Engineer: The target is a phage head closure protein from Clostridium sp.: MSISSSIINVGELKQLLELQRMEVTTDSSGFMEEELVTFAKCRCKVEFDDRLMREVFKDDGIDTTIVRIFTIRYVPNVTIKDRILFKGNVYEIYGFNNINEENRFLKIWARAIEQ

The starting binder is an antibody Fv: VH: QVQLQQSGADLVRPGASVKLSCTASGFPITEKAIHWVKQRPEQGLEWIGRINPKTGDTKYAPKFQDKATLTADTSSNTAYLQLSSLTSEDTAVYYCGRATTLDSWGQGTTLTVSS VL: DIVMTQSQKLMSTSVGDRVSITCKASQIVSFFVAWYQQKPGQSPKPLIYLASVRHTGVPDRFTGSGSGTDFTLTINNVQSDDLADYFCLQFRNDPYTFGAGTKLELK

Predicted starting complex, target first:
């Protein structure tokens, strides 16, 4: 049973997330700072359990029970350096997949960054 | 800055044992699994196994179950591959790799077993 | 064990061409495939993981695609620096298994 080949129902993309990217900025004193800057706002489907991803990545020191899966319409140029802001929490991306290579939907595996 | 620094080339006699090292910098090895890979020109790349340095859990390819022993010392940030009962078939380059996706590789250790 | 088959052992190309290197798994591996580049005397360098995600620092002319059993590494606008061996890896199931490699060379 292939999870990656599942049909995506657009009506299930009901919640909002922001895709963010670290950018170097200069403050009013001329010092360089890094900050997360939103580059896309997306409707998403959110799932919180991916048994297969948990099994595959279990030895990478991550408690995979905190993993969230975000499905969005395709956004080009997403990288693992990007972050997700969802319901006030920032998520670190550790994987994503362009479903069926069709450039229609992107599935993103992420976990919340502890403060 | 993530780097894996491996021990130097080694020449050993058949029947001996050898312990190869892989020292991580730029991350604590408790964050990620450490994998080991054997390379010979005619056999290609062969996965030996992995260790979860945080828990000490290991997994071996069946071919290497009775040949290899993986250990880690978190205080020195170093993983080890011990090879026992060496034969000419063990002559190879051995790599360590970081994480499930082998996203960083050591420089390799050439082991020569000569009679 | 899952066998990863790279049916093209050697591919000849010209600078500026588009090249596609294929890898087929003997069982479904979903998207748990990675690609590596290796030049003589060097360790493998990561290119792609999770079938399509570029590793940090990899030029965007390298793209990965596929899921299930059929996977492709595509190199657009081939450069002379891209002449190397290319290996796929499945990491869905233990033991991890590599393809035998595809050597890319100039015509």
């Amino acid at each position: 049973m292939s999870i990656s080949s599942s049909i995506i129902n657009v009506g299930e993309l009901k919640q909002l997330l922001e895709l963010q990217r670290m950018e170097v900025t200069t403050d009013s004193s001329g010092f360089m700072e890094e900050e997360l800057v939103t580059f896309a706002k997306c409707r998403c489907k959110v799932e919180f359990d991916d048994r297969l991803m948990r099994e595959v990545f279990k030895d990478d020191g991550i408690d995979t029970t905190i993993v969230r899966i975000f499905t969005i319409r395709y956004v080009p140029n997403v990288t693992i350096k990007d972050r997700i802001l969802f319901k006030g929490n920032v998520y670190e991306i550790y994987g994503f997949n362009n479903i069926n290579e069709e450039n229609r939907f992107l599935k993103i595996w992420a976990r919340a960054i502890e403060q | 800055q993530v780097q894996l620094q491996q021990s130097g080339a080694d020449l050993v006699r058949p029947g001996a044992s050898v312990k190869l090292s892989c020292t991580a910098s730029g991350f604590p090895i408790t964050e990620k699994a450490i994998h080991w890979v054997k390379q010979r020109p005619e056999q290609g790349l062969e996965w030996i196994g992995r260790i979860n340095p945080k828990t000490g859990d290991t997994k071996y390819a069946p071919k290497f179950q009775d040949k290899a022993t993986l250990t880690a010392d978190t205080s020195s940030n170093t993983a080890y591959l011990q090879l026992s009962s060496l034969t000419s078939e063990d002559t190879a380059v051995y790599y360590c790799g970081r994480a499930t996706t082998l996203d960083s590789w050591g420089q390799g250790t050439t082991l020569t077993v000569s009679s | 064990d899952i066998v990863m088959t790279q049916s093209q052992k050697l591919m000849s190309t010209s600078v500026g061409d588009r090249v596609s290197i294929t890898c087929k798994a003997s069982q479904i591996v979903s998207f748990f495939v990675a690609w590596y580049q290796q030049k003589p005397g060097q360790s493998p360098k990561p290119l792609i993981y999770l079938a399509s995600v570029r590793h940090t620092g990899v030029p965007d002319r390298f793209t990965g695609s596929g899921s299930g059993t059929d996977f492709t590494l595509t190199i657009n606008n081939v450069q002379s620096d891209d002449l190397a061996d290319y290996f796929c890896l499945q990491f869905r199931n233990d033991p991890y298994t590599f393809g035998a490699g595809t050597k890319l060379e100039l015509k």

Where is the site?

Analyst: It spans the target's helical Leu52 and Val56, the Phe57 to Gly61 loop, strand residues Tyr94 to Asn97 and Trp109, and the N-terminus. Numbering is sequential along each chain, and residues without a chain label are the target's. All structures and outcomes here are computed, with no experimental check.

Engineer: Light-chain Phe32 touches Leu52, Met53 and Val56; light-chain Leu50 touches Phe57. How would light-chain Phe32 to Trp and Leu50 to His fare?

Analyst: Likely worse than the reference, meaning the best design so far. No reliable pose emerges. Tryptophan may crowd the helix, or histidine may be too polar.

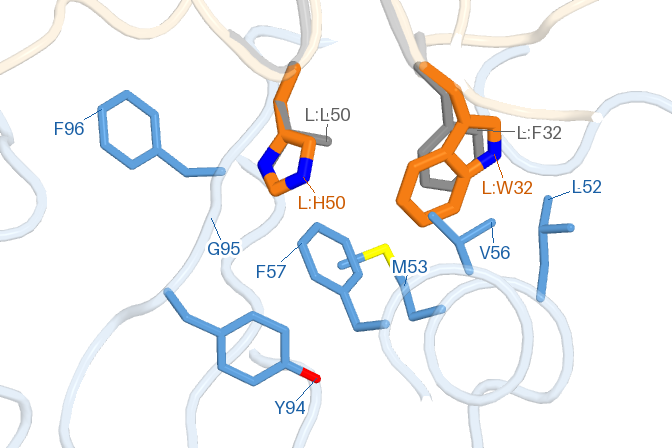
Light-chain Phe32 to Trp and Leu50 to His near Val56 and Phe57, with old side chains gray, new orange and target residues blue. The close-ups each come from a single predicted structure, whose polar contacts are dashed; the text follows the consensus of the predictions, so the two can differ.

Engineer: Heavy-chain Lys32 contacts Asp60; light-chain Phe91 contacts Val56 and Phe57. What do heavy-chain Lys32 to Glu and light-chain Phe91 to Leu do to binding?

Analyst: They are predicted to weaken it greatly, leaving the pose uncertain. Glutamate may repel Asp60, and leucine may underfill the hydrophobic patch.

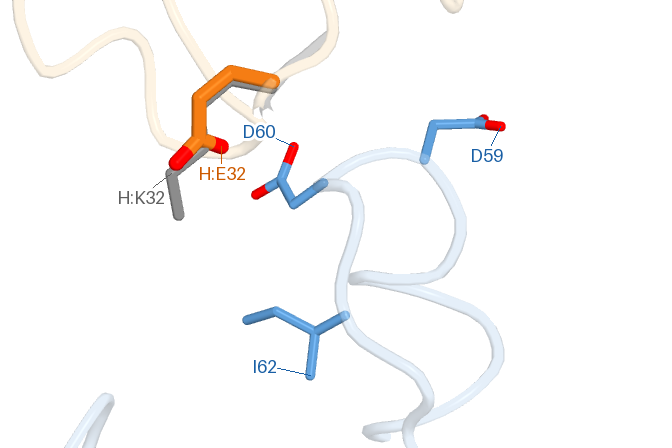
Heavy-chain Lys32 to Glu near Asp59 and Asp60.

Engineer: Heavy-chain Ala33 meets Asp59, backbone to backbone. Do heavy-chain Ala33 to Ser and, against the helix, light-chain Phe32 to Val undermine the reference?

Analyst: No, this mutant is predicted to improve on it and becomes the reference. Serine adds hydrogen bonds to Asp60. Valine keeps Leu52 and Val56, while light-chain Leu50 picks up Met53. Either the bonds or the reduced bulk could help.

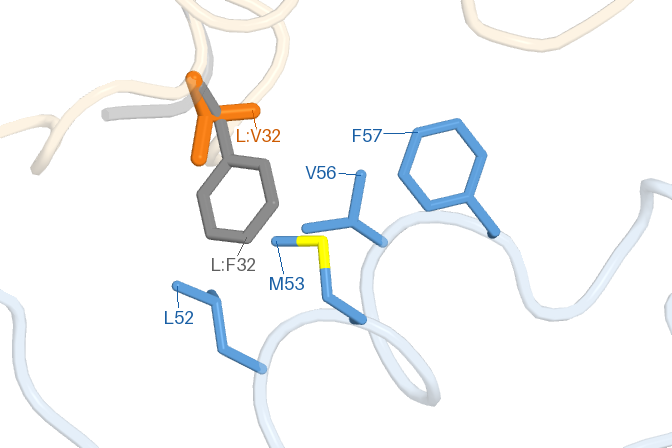
Light-chain Phe32 to Val near Leu52, Met53 and Val56.

Engineer: Heavy-chain Arg50 salt-bridges Asp59 near Lys58; light-chain Leu50 touches Met53 and Phe57. How would heavy-chain Arg50 to Tyr and light-chain Leu50 to Phe fare?

Analyst: Likely far worse, with no dependable pose. Tyrosine cannot form the salt bridge, and phenylalanine may be too bulky.

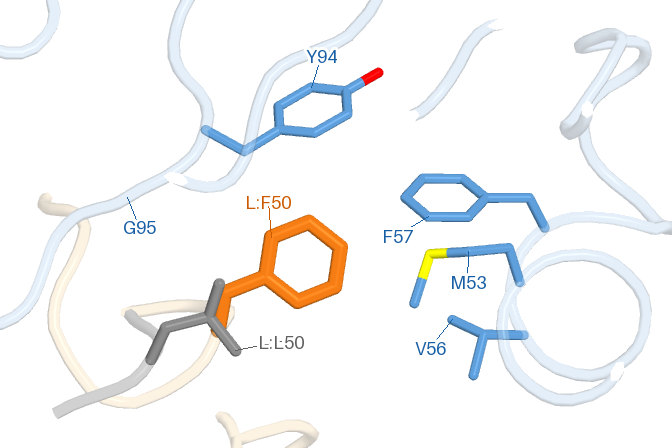
Light-chain Leu50 to Phe near Met53 and Phe57.

Engineer: Light-chain Val53 rests on Phe96. What do light-chain Val53 to Leu and, at that salt bridge, heavy-chain Arg50 to Lys do?

Analyst: They weaken predicted binding. Lysine keeps the bridge, but the pose shifts and leucine meets Glu92, Tyr94 and Arg111 instead. The longer leucine may fit poorly against Phe96.

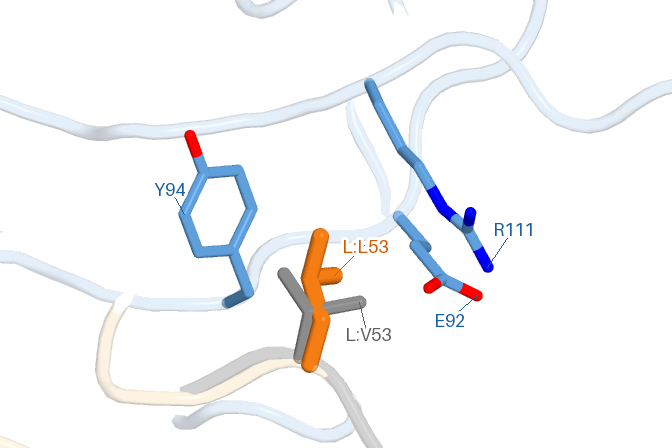
Light-chain Val53 to Leu near Glu92, Tyr94 and Arg111.

Engineer: Heavy-chain Ser33 hydrogen-bonds Asp59 and Asp60; light-chain Ser30 grazes Leu52. Do heavy-chain Ser33 to Val and light-chain Ser30 to Pro undermine the reference?

Analyst: No, they are predicted to build on it, and both carry forward. Valine touches Asp59 but loses the hydrogen bonds. Proline settles against Leu52, which may compensate.

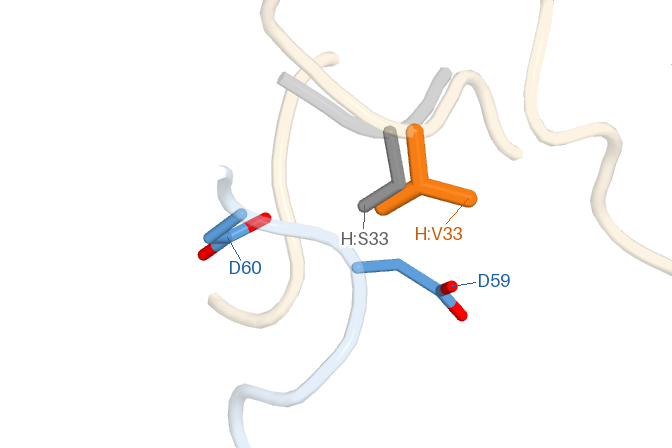
Heavy-chain Ser33 to Val near Asp59 and Asp60.

Engineer: Light-chain Phe31 touches Leu52, Met53, Asn97 and Trp109; light-chain Phe91 touches Val56. How would light-chain Phe31 to Thr and Phe91 to Leu fare?

Analyst: Likely far worse, and the binder cannot be placed reliably. Removing both rings probably costs hydrophobic packing.

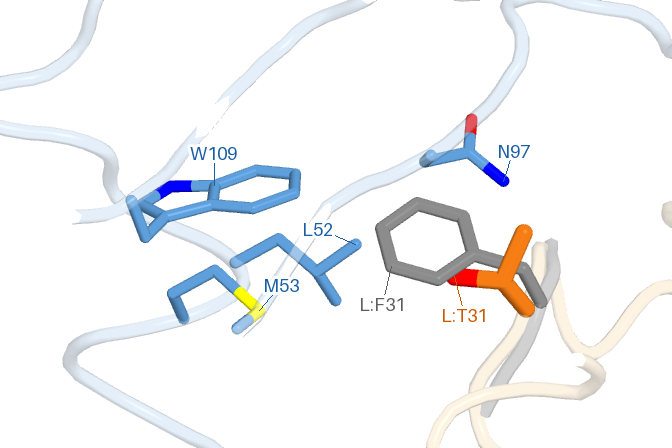
Light-chain Phe31 to Thr near Asn97 and Trp109.

Engineer: Light-chain Pro30 and Arg92 both touch Leu52, and the arginine salt-bridges Glu55. What do light-chain Pro30 to Glu and Arg92 to Lys do?

Analyst: They strengthen the modelled complex and join the reference. Both new residues touch Leu52 and the salt bridge disappears, so the contacts don't explain the gain.

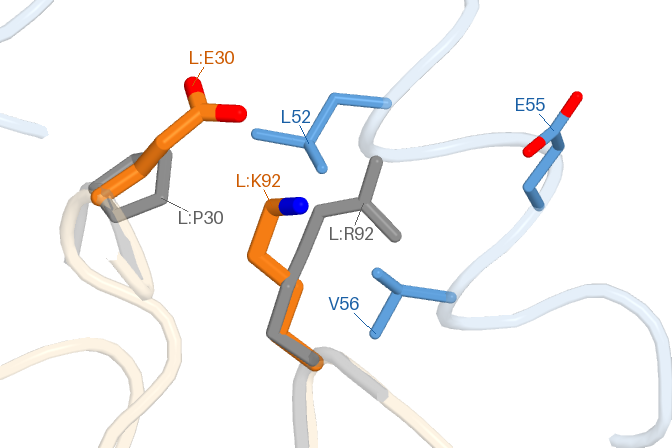
Light-chain Pro30 to Glu and Arg92 to Lys near Leu52 and Glu55.

Engineer: Heavy-chain Val33 contacts Asp59; light-chain Phe91 contacts Val56. Do heavy-chain Val33 to Ala and light-chain Phe91 to Tyr undermine the reference?

Analyst: No, the prediction improves, and both are kept. Alanine regains the backbone bond to Asp59, tyrosine retains Val56, and heavy-chain Thr100 gains a bond to Val56's backbone. The smaller alanine may let the loop seat better, though neither edit is isolated.

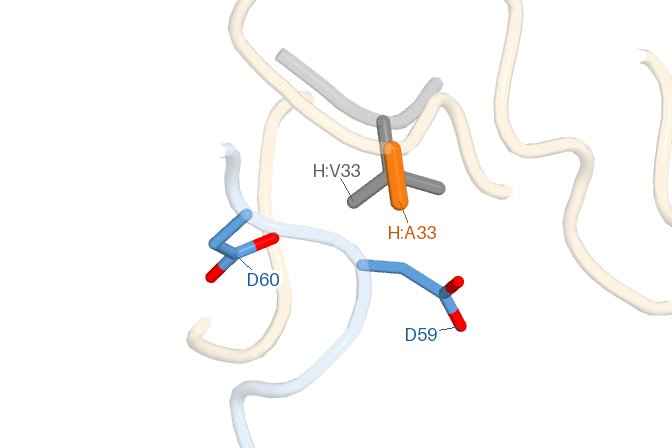
Heavy-chain Val33 to Ala near Asp59 and Asp60.

Engineer: Heavy-chain Lys32 hydrogen-bonds Asp60's backbone; light-chain Phe31 now touches Ile3, Ser4, Asn97 and Trp109. How would heavy-chain Lys32 to Leu and light-chain Phe31 to Met fare?

Analyst: Likely far worse. Leucine touches Asp60 without that bond; methionine keeps Trp109 but trades the rest for Leu52 and Met53. Either loss could matter.

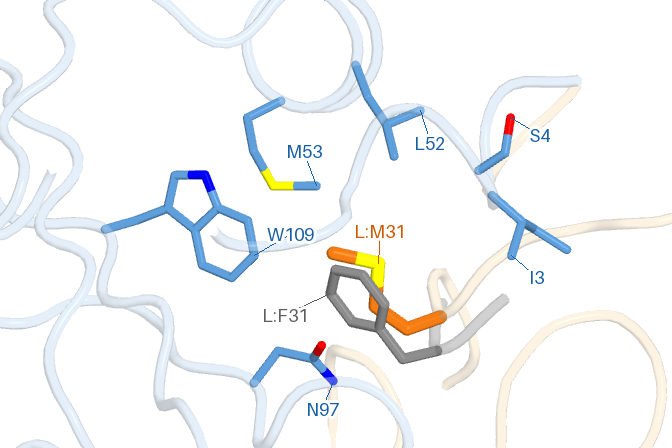
Light-chain Phe31 to Met near Ile3, Met53 and Trp109.

Engineer: Light-chain Glu30 now touches Ser2 and hydrogen-bonds Ile3's backbone. What do light-chain Glu30 to Leu and, also at Ile3, light-chain Phe31 to Tyr do?

Analyst: They weaken predicted binding. Leucine meets Leu52, while tyrosine meets Leu52, Met53 and Asn97. Their lost contacts with the N-terminus and Trp109 may be responsible.

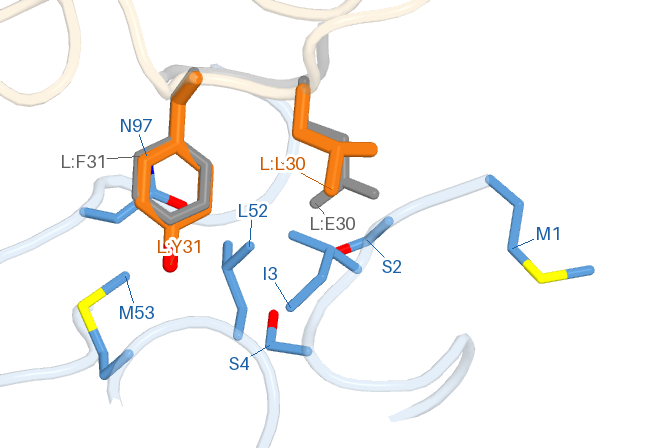
Light-chain Glu30 to Leu and Phe31 to Tyr near Ile3 and Leu52.

Engineer: Light-chain Tyr49, in the framework, hydrogen-bonds Tyr94's backbone. Do light-chain Tyr49 to Gln and, between Ile3 and Trp109, light-chain Phe31 to Ile undermine the reference?

Analyst: Yes, severely, in the prediction. Glutamine only brushes Ile80, and isoleucine exchanges Ile3 and Ser4 for Met53. Both may lack the reach of the rings they replace.

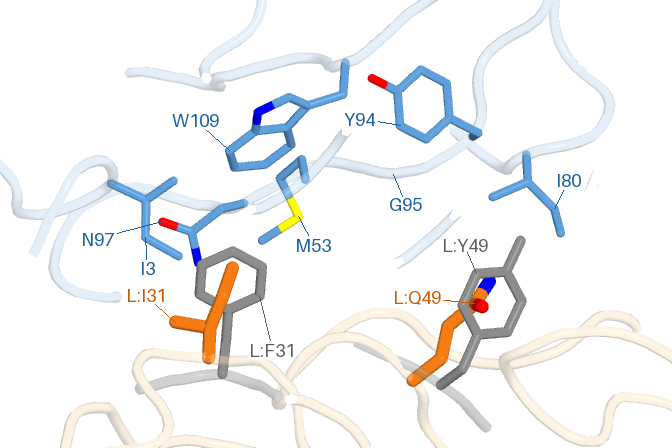
Light-chain Phe31 to Ile and Tyr49 to Gln near Trp109 and Tyr94.

Engineer: Light-chain Lys92 now touches Ile3; light-chain Asn93 has no lasting contact. How would light-chain Lys92 to Arg and Asn93 to Ser fare?

Analyst: Likely on par, so the reference stays. Arginine keeps Ile3 and salt-bridges Glu55, perhaps offset by repulsion from Arg51. Serine makes no consistent contact either.

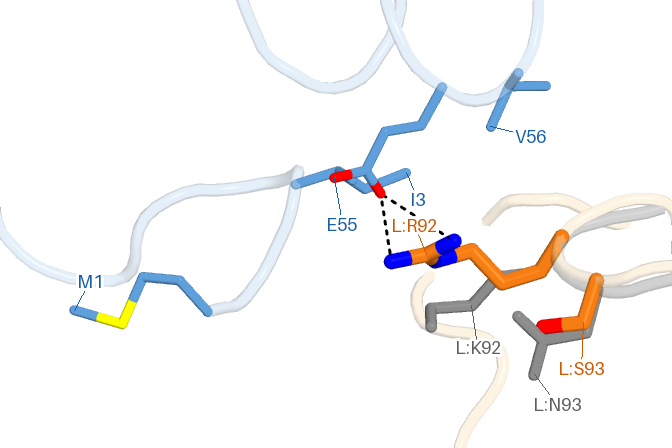
Light-chain Lys92 to Arg and Asn93 to Ser with Ile3 and Glu55.

Engineer: Heavy-chain Thr100 touches Phe57 and hydrogen-bonds Val56 and Asp60; light-chain Val53 touches Phe96. What do heavy-chain Thr100 to His and light-chain Val53 to Leu do?

Analyst: They sharply weaken the modelled complex, leaving no trustworthy pose. Histidine probably cannot reproduce threonine's compact bonding, though the leucine also appears in an earlier setback.

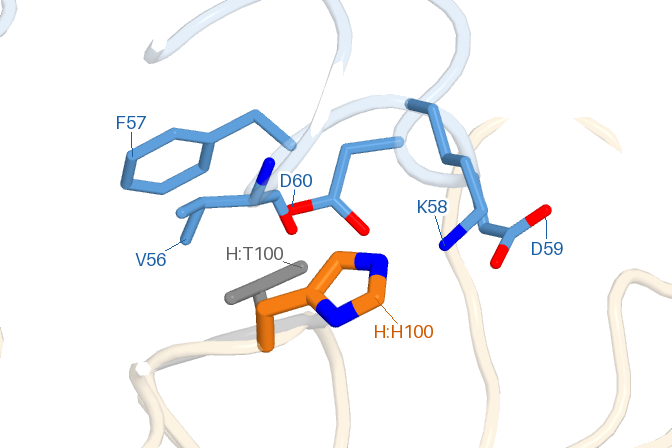
Heavy-chain Thr100 to His near Val56, Phe57 and Asp60.

Engineer: Do heavy-chain Lys32 to Tyr, at Asp60, and light-chain Phe31 to Met, at Ile3 and Trp109, undermine the reference?

Analyst: Yes, this mutant is predicted to be far worse, its placement unresolved. Losing either the positive charge by the acidic loop or the ring by Trp109 could explain it.

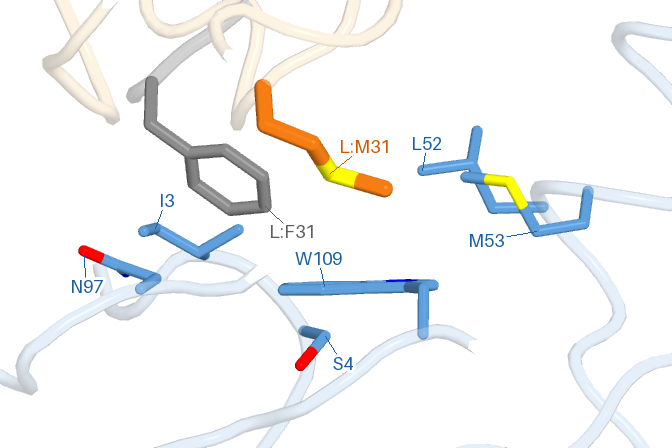
Light-chain Phe31 to Met near Ile3, Asn97 and Trp109.

Engineer: Light-chain Tyr49 bonds to Tyr94; light-chain Arg54 skims Ile80. How would light-chain Tyr49 to Leu and Arg54 to Leu fare?

Analyst: Likely far worse. Light-chain Leu49 has no stable contact, while light-chain Leu54 still skims Ile80. The lost hydrogen bond is a plausible cause.

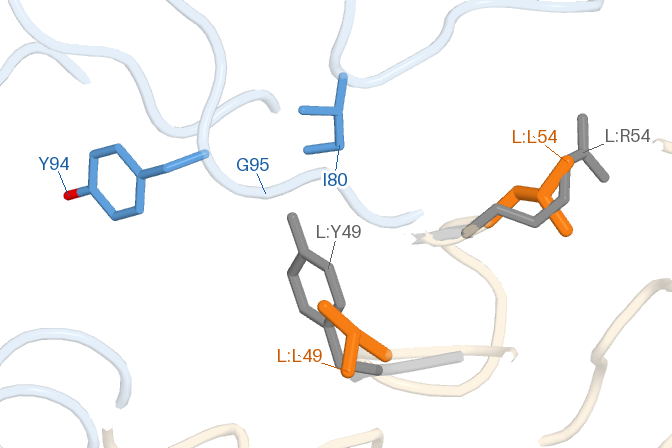
Light-chain Tyr49 to Leu and Arg54 to Leu near Ile80 and Tyr94.

Engineer: What do heavy-chain Thr100 to Trp, at Val56 and Asp60, and light-chain Phe31 to Leu, at Ile3 and Trp109, do to binding?

Analyst: They are expected to weaken it greatly, and no clear pose forms. Tryptophan probably overfills threonine's space, while leucine may pack less fully than phenylalanine.

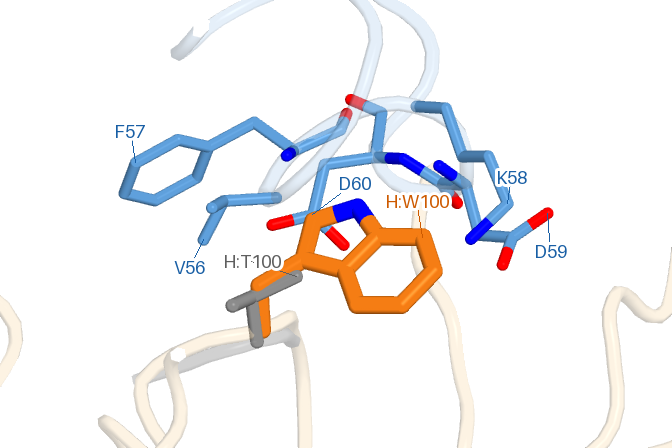
Heavy-chain Thr100 to Trp near Val56, Phe57 and Asp60.

Engineer: Light-chain Leu50 touches Leu52, Phe57 and Gly95. Do light-chain Leu50 to Ile and, at Ile3 and Trp109, light-chain Phe31 to Ala undermine the reference?

Analyst: Yes, the predicted loss is large. Alanine disengages, isoleucine keeps only Phe57, and the pose shifts, losing contacts with Tyr94 and Phe96. The original pair may help anchor the light chain.

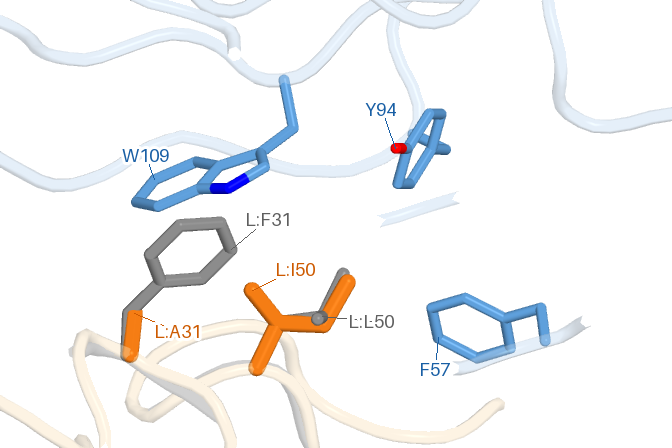
Light-chain Leu50 to Ile and Phe31 to Ala with Phe57 and Trp109.

Engineer: Which design is best overall?

Analyst: The one with light-chain Ser30 to Glu, Phe32 to Val, Phe91 to Tyr and Arg92 to Lys, and its original heavy chain restored. It is predicted to be far better than the start, with a confidently modelled interface: VH: QVQLQQSGADLVRPGASVKLSCTASGFPITEKAIHWVKQRPEQGLEWIGRINPKTGDTKYAPKFQDKATLTADTSSNTAYLQLSSLTSEDTAVYYCGRATTLDSWGQGTTLTVSS VL: DIVMTQSQKLMSTSVGDRVSITCKASQIVEFVVAWYQQKPGQSPKPLIYLASVRHTGVPDRFTGSGSGTDFTLTINNVQSDDLADYFCLQYKNDPYTFGAGTKLELK

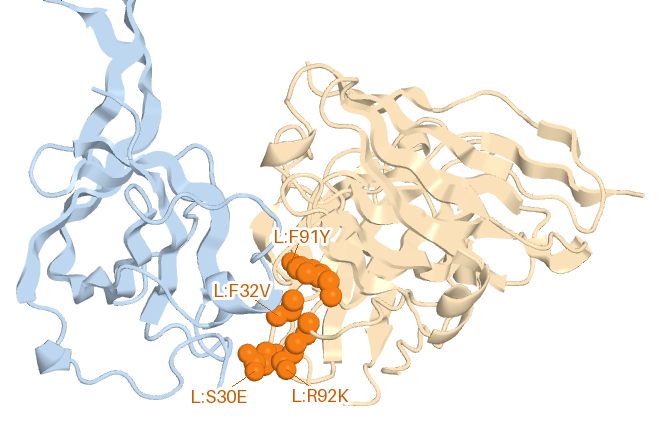
The final complex, target pale blue and binder pale orange, with side chains differing from the start as orange spheres.

Engineer: What does this target want from a binder?

Analyst: The edits come in pairs, so individual preferences are inferences. At the acidic Asp59 and Asp60 loop, the predictions favor positive charge and compact hydrogen bonding: heavy-chain Lys32, Ala33, Arg50, Asn52 and Thr100. Around Val56 and Phe57, they favor modest aliphatic side chains, light-chain Val32 and Leu50, alongside aromatic light-chain Tyr91. Across the strands and N-terminus, they favor packing by light-chain Phe31 and Val53, with light-chain Glu30 and Tyr49 hydrogen-bonding the target's backbone. Light-chain position 92 accepts lysine or arginine.

They disfavor removing the positive charges by the loop, putting rings at heavy-chain 100 or light-chain 50, lengthening light-chain Val53, and replacing light-chain Phe31 or Tyr49.